User: What chemical problem does this site on the bacterial Lj965 prophage protein pose for a 65-residue minibinder?

The target is: MSFILVQQEADALLAMEKHYTGAERFTFPSLDGALRISLHSEAMREEFNLDITRGRIELKKNTFQLRAQRAIVLARIDIGGAPHRNPDGEEMPCPHLHVYREGHGDKWAIPLPIQFSNSKNAWQILYEFMDYCTVITKPIILQELFT

The starting binder is: MTEAEEKLAAEIERTRKYLEILRGWFEGAEAQFRENPSSGNRDLLEHQRRRYEYRQRILAELEAR

Predicted starting complex, target first:
């Protein structure tokens, strides 16, 4: 399923304006915590999920990802975890950004864009990631004091 | 102005604003590659260029309506 999109379709989905229209306010996950937040396009034509996870043991391990059509990972940022080996054998240090690549799904990682600076806390990086994913109407996610 | 025309105008405005954000990401990727011309930073640059160019095409299509 994650390999079925041609690149143009994946690019369109990533660029599509996404909205949170629920009433729930969320709190940034604590250790071993996770959020799955439903987003939708204009007129509810497309459905997306924003996944936010925190490591079980590793205090600084965070993963933020955007999925389309309930299953297809369009983008994922990994922070505080292990290096990733790309399909060509190149090892990409953490942090890194997985991007959908036709034929490879989410298996390809690139260096972190400068906008995801390592000097920012994970909560701030999440908001940069939401901009990266074209989330126009963002859910309210409250910051924990020691995140 | 009709409701449809107002909606299109708002979409054009949002697209223009987002295009400026994408320009920033593209320019940031250019600077990253200039500082360290690794294959990884080249991939980042190509990725951000593609996103910026895609949004430019979207804006052009909207403005042609």
């Amino acid at each position: 399923m994650s390999f079925i999109l041609v690149q143009q379709e994946a690019d369109a989905l990533l660029a599509m304006e996404k909205h949170y229209t629920g009433a729930e306010r969320f709190t940034f996950p604590s250790l071993d915590g996770a959020l799955r937040i439903s987003l939708h396009s204009e007129a509810m034509r497309e459905e997306f999920n924003l996944d936010i996870t925190r490591g079980r043991i590793e205090l600084k391990k965070n993963t933020f990802q955007l999925r389309a059509q309930r299953a297809i990972v369009l983008a994922r940022i990994d922070i505080g975890g292990a290096p990733h080996r790309n399909p060509d054998g190149e090892e990409m240090p953490c942090p890194h950004l997985h991007v959908y690549r036709e034929g490879h799904g989410d298996k390809w990682a690139i260096p972190l864009p400068i906008q995801f600076s390592n000097s920012k806390n994970a909560w701030q990086i999440l908001y940069e990631f939401m901009d990266y994913c074209t989330v126009i109407t963002k859910p309210i996610i409250l910051q924990e004091l020691f995140t | 102005m009709t409701e449809a025309e107002e909606k299109l105008a708002a979409e054009i405005e949002r697209t223009r604003k987002y295009l400026e954000i994408l320009r920033g990401w593209f320019e940031g990727a250019e600077a990253q590659f200039r500082e360290n011309p690794s294959s990884g930073n080249r991939d980042l640059l190509e990725h951000q260029r593609r996103r910026y160019e895609y949004r430019q095409r979207i804006l052009a299509e909207l403005e042609a309506r």

Reply: The site mixes nonpolar side chains with acidic groups and exposed backbone, so the binder's two helices must cover greasy surface without stranding polar atoms. All structures and effects here are computed, with none measured by experiment.

User: Each round alters the binder, starting from the best design so far. Its Gln32 hydrogen-bonds to the backbone of target Leu112 and Ile114 and rests against Pro113 and Ile114. What does Gln32→Arg do?

Reply: The predicted effect is negative. Arginine keeps only the Leu112 bond, probably fitting this stretch less closely than the shorter amide. Glutamine stays.

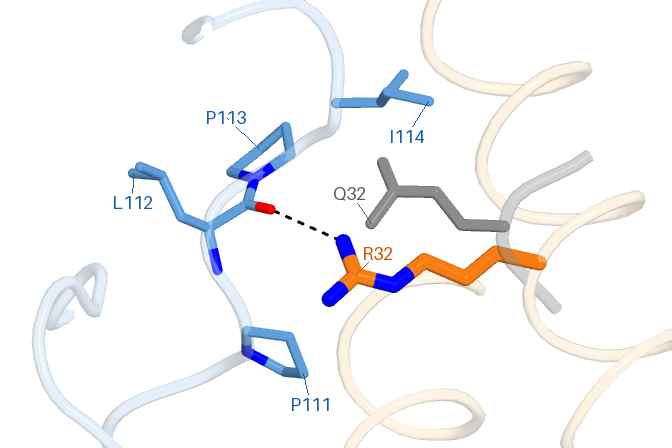
Gln32→Arg beside target Leu112, Pro113 and Ile114, with the old side chain gray, the new one orange and target residues blue. Throughout, dashed lines are the polar contacts of just the one model drawn; the text follows the consensus of the predictions, so the two can differ.

User: Binder Leu44 lies against target Ile110 and Pro113. What about Leu44→Val?

Reply: This is predicted to impair binding severely, so leucine remains. Valine keeps both partners and adds Pro111, but binder Gln32 loses its packing on Pro113 and Ile114. A shorter side chain, less suited to a helix, may shift how the binder sits.

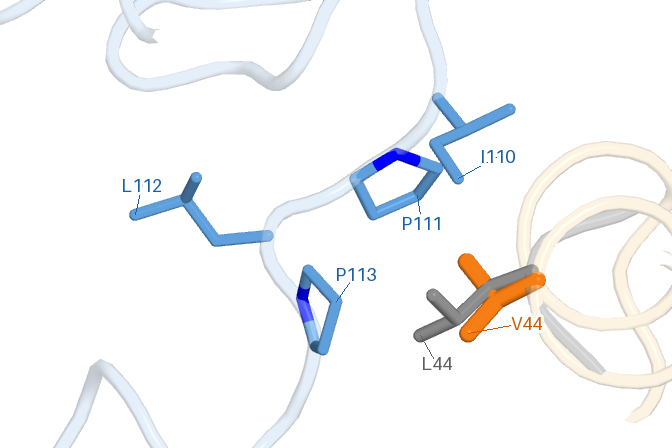
Leu44→Val with target Ile110, Pro111 and Pro113.

User: Suppose Gly40→Ala, Asp43→Lys and Tyr54→Phe come together. Gly40 grazes target Glu90, Met92 and Pro111; Asp43 grazes Arg101, Trp108 and Ile110; Tyr54 covers Ala12 and Ala15.

Reply: The set is predicted to impair binding and is dropped. Ala40 meets Met92 and Pro111, Lys43 forms salt bridges with Asp88 and Glu90 and touches Trp108, and Phe54 adds Asp11. However, binder Gln32 loses its Leu112 bond and Pro113 contact. That may outweigh the gains, though no single substitution can be blamed.

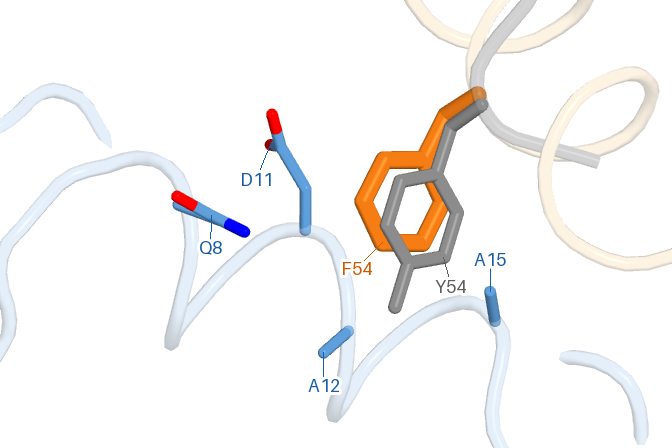
Tyr54→Phe with target Asp11, Ala12 and Ala15.

User: And Arg55→Ser? The arginine leans on target Ala15 and hydrogen-bonds to its backbone.

Reply: It has a negative predicted effect, and arginine is retained. Serine makes no lasting contact, presumably being too short to reach.

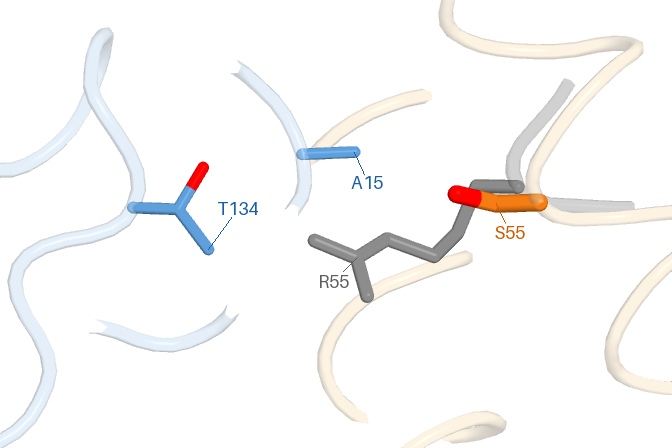
Arg55→Ser near target Ala15 and Thr134.

User: How do Tyr18→Lys, Gln32→Arg and Ser39→Pro fare together? Tyr18 bonds to the backbone of target Asp131 and Thr134 and lies against both and Ile136. Gln32 holds the Leu112–Ile114 stretch, and Ser39 hydrogen-bonds to Glu90.

Reply: They are predicted to improve binding, and all three carry forward. Lys18 forms a salt bridge with Glu17, Arg32 bonds to the Leu112 backbone, and Pro39 rests on Glu90, which now also bonds to the backbone of binder Gly40. Lysine may suit the acidic surroundings, and proline may steady the start of the second helix. Since Arg32 alone was unfavorable, the gain probably comes from the others or the combination.

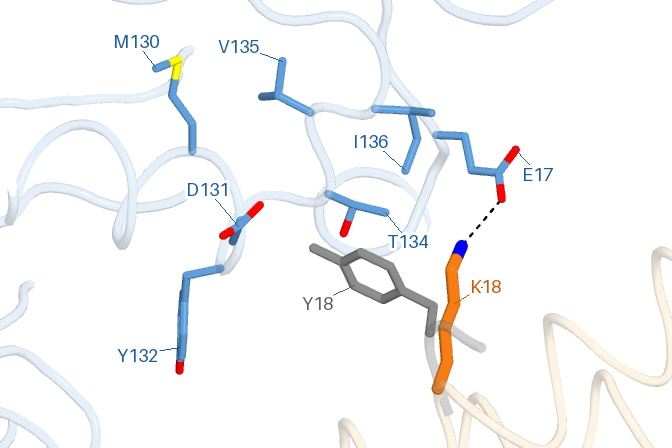
Tyr18→Lys among target Glu17, Asp131, Thr134 and Ile136.

User: Binder Asn41 only brushes target Pro111. What happens with Asn41→Leu?

Reply: The predicted effect is neutral, so asparagine stays. Leucine settles against Pro111, but this spot may be too peripheral to matter.

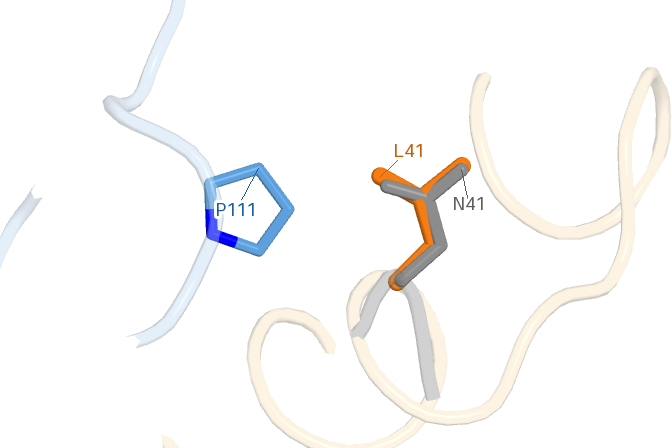
Asn41→Leu beside target Pro111.

User: Take Lys18→Tyr, Asp43→Glu and Tyr54→Phe. Lys18 currently pairs with target Glu17, Asp43 pairs with Arg101, and Tyr54 covers Ala12 and Ala15.

Reply: The predicted effect is strongly negative, and none is adopted. Tyr18 bonds to Thr134 and the backbone of Asp131 and Tyr132, Glu43 keeps Arg101 and adds Trp108, and Phe54 keeps both alanines. Losing the Glu17 pairing and binder Pro39's contact with Glu90 may contribute, but the contacts hardly explain so large a drop.

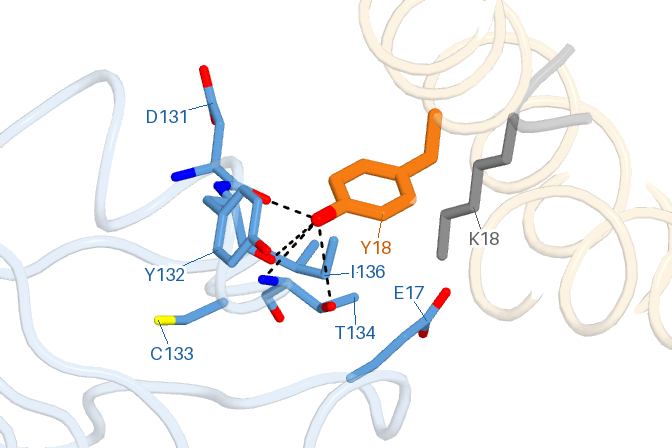
Lys18→Tyr with target Glu17, Asp131, Tyr132 and Thr134.

User: What about Asn41→Tyr, at that light contact with target Pro111?

Reply: Predicted binding is essentially unchanged, and Asn41 remains. The ring lies on Pro111, while binder Arg50 loses packing against target Asp11. As with leucine, extra bulk here seems to buy little.

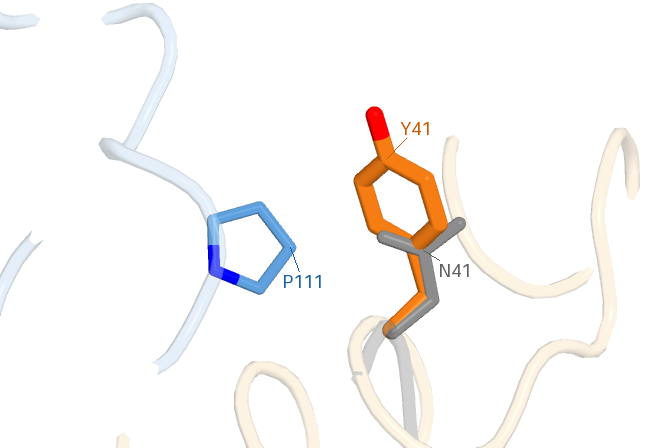
Asn41→Tyr beside target Pro111.

User: Binder Glu11 has no stable partner on the target. What does Glu11→Arg do?

Reply: Its predicted effect is positive, and it joins the best design so far. Arg11 only skims target Glu17, so the benefit may come from removing a negative charge near Glu17 and Glu42. Binder Lys18 also switches from Glu17 to the Asp131 backbone, and binder Arg14 gains contact with Ile136.

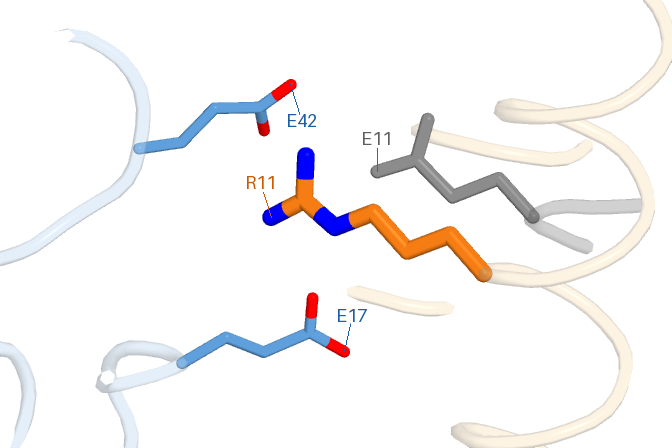
Glu11→Arg near target Glu17 and Glu42.

User: Consider Arg50→Lys, Arg55→Met and Glu61→Ala. Arg50 touches target Gln7 and pairs with Asp11, Arg55 touches Ala15 and bonds to Thr134, and Glu61 has no steady partner.

Reply: Together they are predicted to impair binding and are set aside. Lys50 keeps the salt bridge but loses Gln7, Met55 merely grazes Ala15, and Ala61 stays out of contact. The arginines' reach and hydrogen bonding are plausibly missed, though their shares cannot be separated.

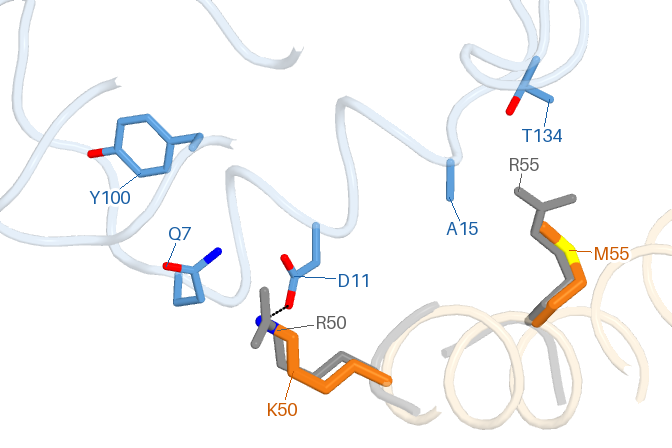
Arg50→Lys and Arg55→Met with target Gln7, Asp11, Ala15 and Thr134.

User: Does Ser38→Thr matter? This loop serine scarcely meets target Glu90.

Reply: No real change is predicted, so serine stays. Threonine makes the same faint contact, its extra methyl apparently finding nothing to cover.

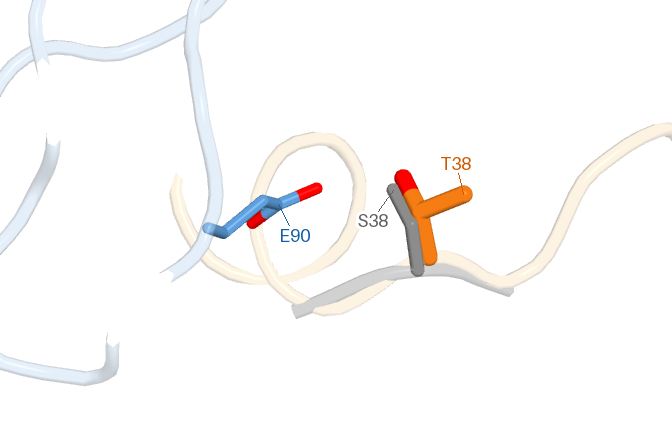
Ser38→Thr near target Glu90.

User: And Arg11→His, where the arginine skims target Glu17?

Reply: The predicted effect is again neutral, and arginine is kept. Histidine rests against Glu17. Being mostly uncharged, it supports the idea that removing the acid matters more than adding a positive charge.

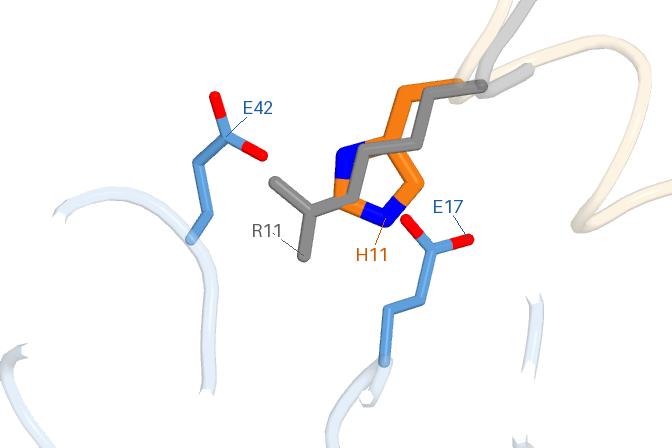
Arg11→His near target Glu17 and Glu42.

User: What about Asn41→Gly, Gln48→Leu and Tyr54→Ser? Asn41 brushes target Pro111, Gln48 brushes Pro113 and Tyr132, and Tyr54 covers Ala12 and Ala15.

Reply: The predicted effect is negative, so the set is discarded. Gly41 still brushes Pro111, Leu48 has no lasting contact, and Ser54 moves to Asp11, bonding to its backbone. Glycine may loosen the helix, or the polar Gln48 may be missed; neither is tested alone.

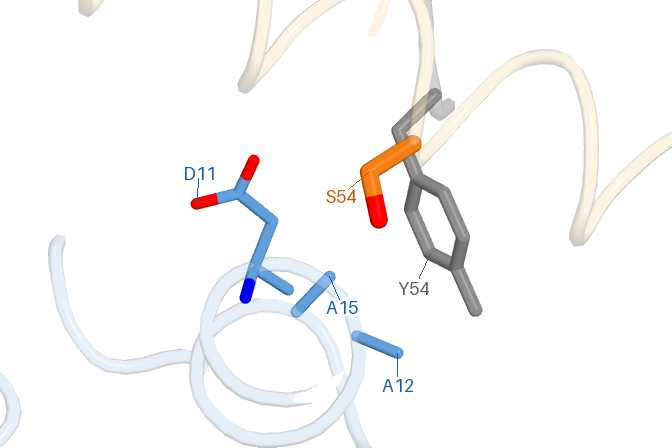
Tyr54→Ser with target Asp11, Ala12 and Ala15.

User: How about Lys18→Glu, Arg32→Asn and Leu44→Phe? Lys18 and Arg32 bond to the backbone of target Asp131 and Leu112, respectively, and Leu44 lies on Ile110 and Pro113.

Reply: These are predicted to impair binding greatly and are not kept. The model cannot place the binder reliably, so new contacts are unknown. Charge repulsion at 18, lost reach at 32 and crowding at 44 are all possible causes.

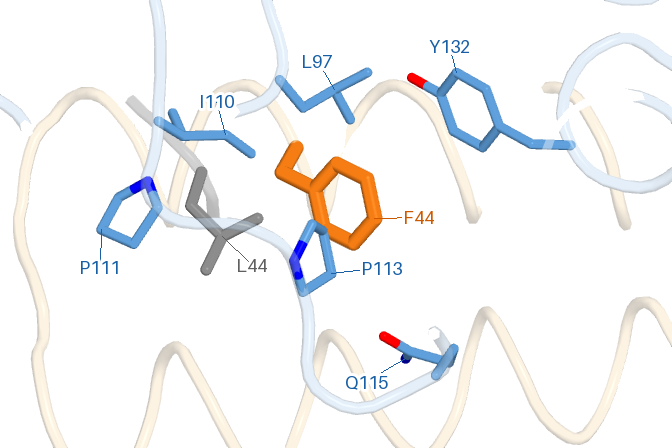
Leu44→Phe with target Ile110, Pro113 and Tyr132.

User: What does Tyr54→Thr do by itself, replacing the ring over target Ala12 and Ala15?

Reply: It is predicted to improve binding and carries forward. Threonine sits against Asp11, and binder Arg50 regains packing there too. A compact side chain may let this end of the helix settle closer. Serine's unfavorable round included other substitutions, so it does not rule that out.

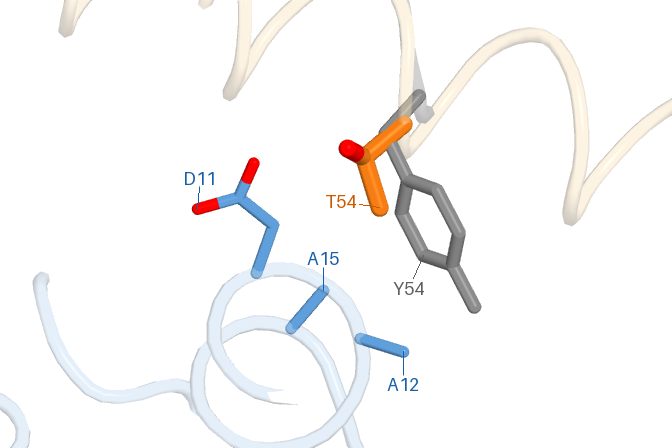
Tyr54→Thr with target Asp11, Ala12 and Ala15.

User: Binder Arg51 rests against target Tyr132. What about Arg51→Trp?

Reply: A large negative effect is predicted, and arginine stays. Tryptophan touches Leu14, Ala15 and Tyr132, but binder Gln48 loses a hydrogen bond to Tyr132. The rigid ring probably crowds a space that flexible arginine can thread.

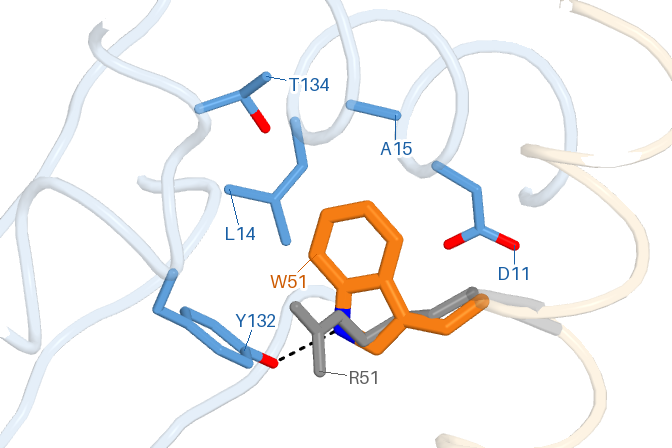
Arg51→Trp among target Leu14, Ala15 and Tyr132.

User: Which design is best overall?

Reply: The one carrying Glu11→Arg, Tyr18→Lys, Gln32→Arg, Ser39→Pro and Tyr54→Thr. Its interface is modelled with confidence, and its predicted binding is far better than at the start.

Its sequence is: MTEAEEKLAARIERTRKKLEILRGWFEGAEARFRENPSPGNRDLLEHQRRRYETRQRILAELEAR

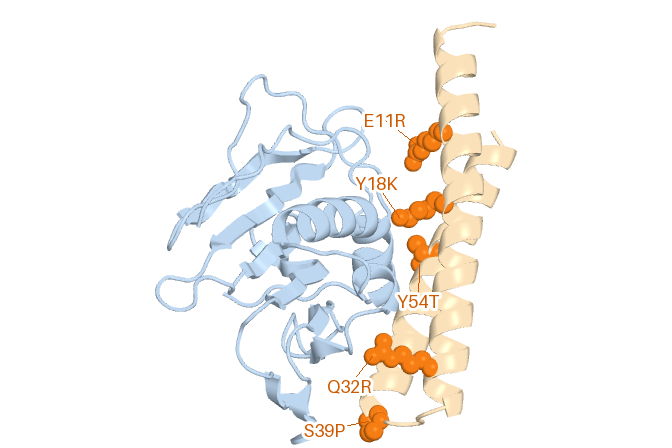
The final complex, with the target pale blue, the binder pale orange and side chains that differ from the start as orange spheres.

User: So what does this target want from a binder?

Reply: The predictions favor a closely fitted core with polar edges. Binder Leu44 covers target Ile110 and Pro113. Binder Trp25 and His47, never varied, add aromatic packing and meet target Tyr132, as do Gln48 and a flexible Arg51.

Around them, binder Lys7, Arg14 and Arg50 pair with target Glu42, Glu17 and Asp11, while binder Asp43 pairs with Arg101. The predictions also favor a long arginine at 55, compact threonine at 54, and arginine or histidine at 11. Lys18 and Pro39 are supported only as a set with Arg32. Positions 38 and 41 tolerate the single substitutions tried.

The modelled results argue against an acid at 11, valine at 44, tryptophan at 51 and serine at 55. They also warn against adding bulk just to touch more of the target, since new contacts can accompany weaker predicted binding.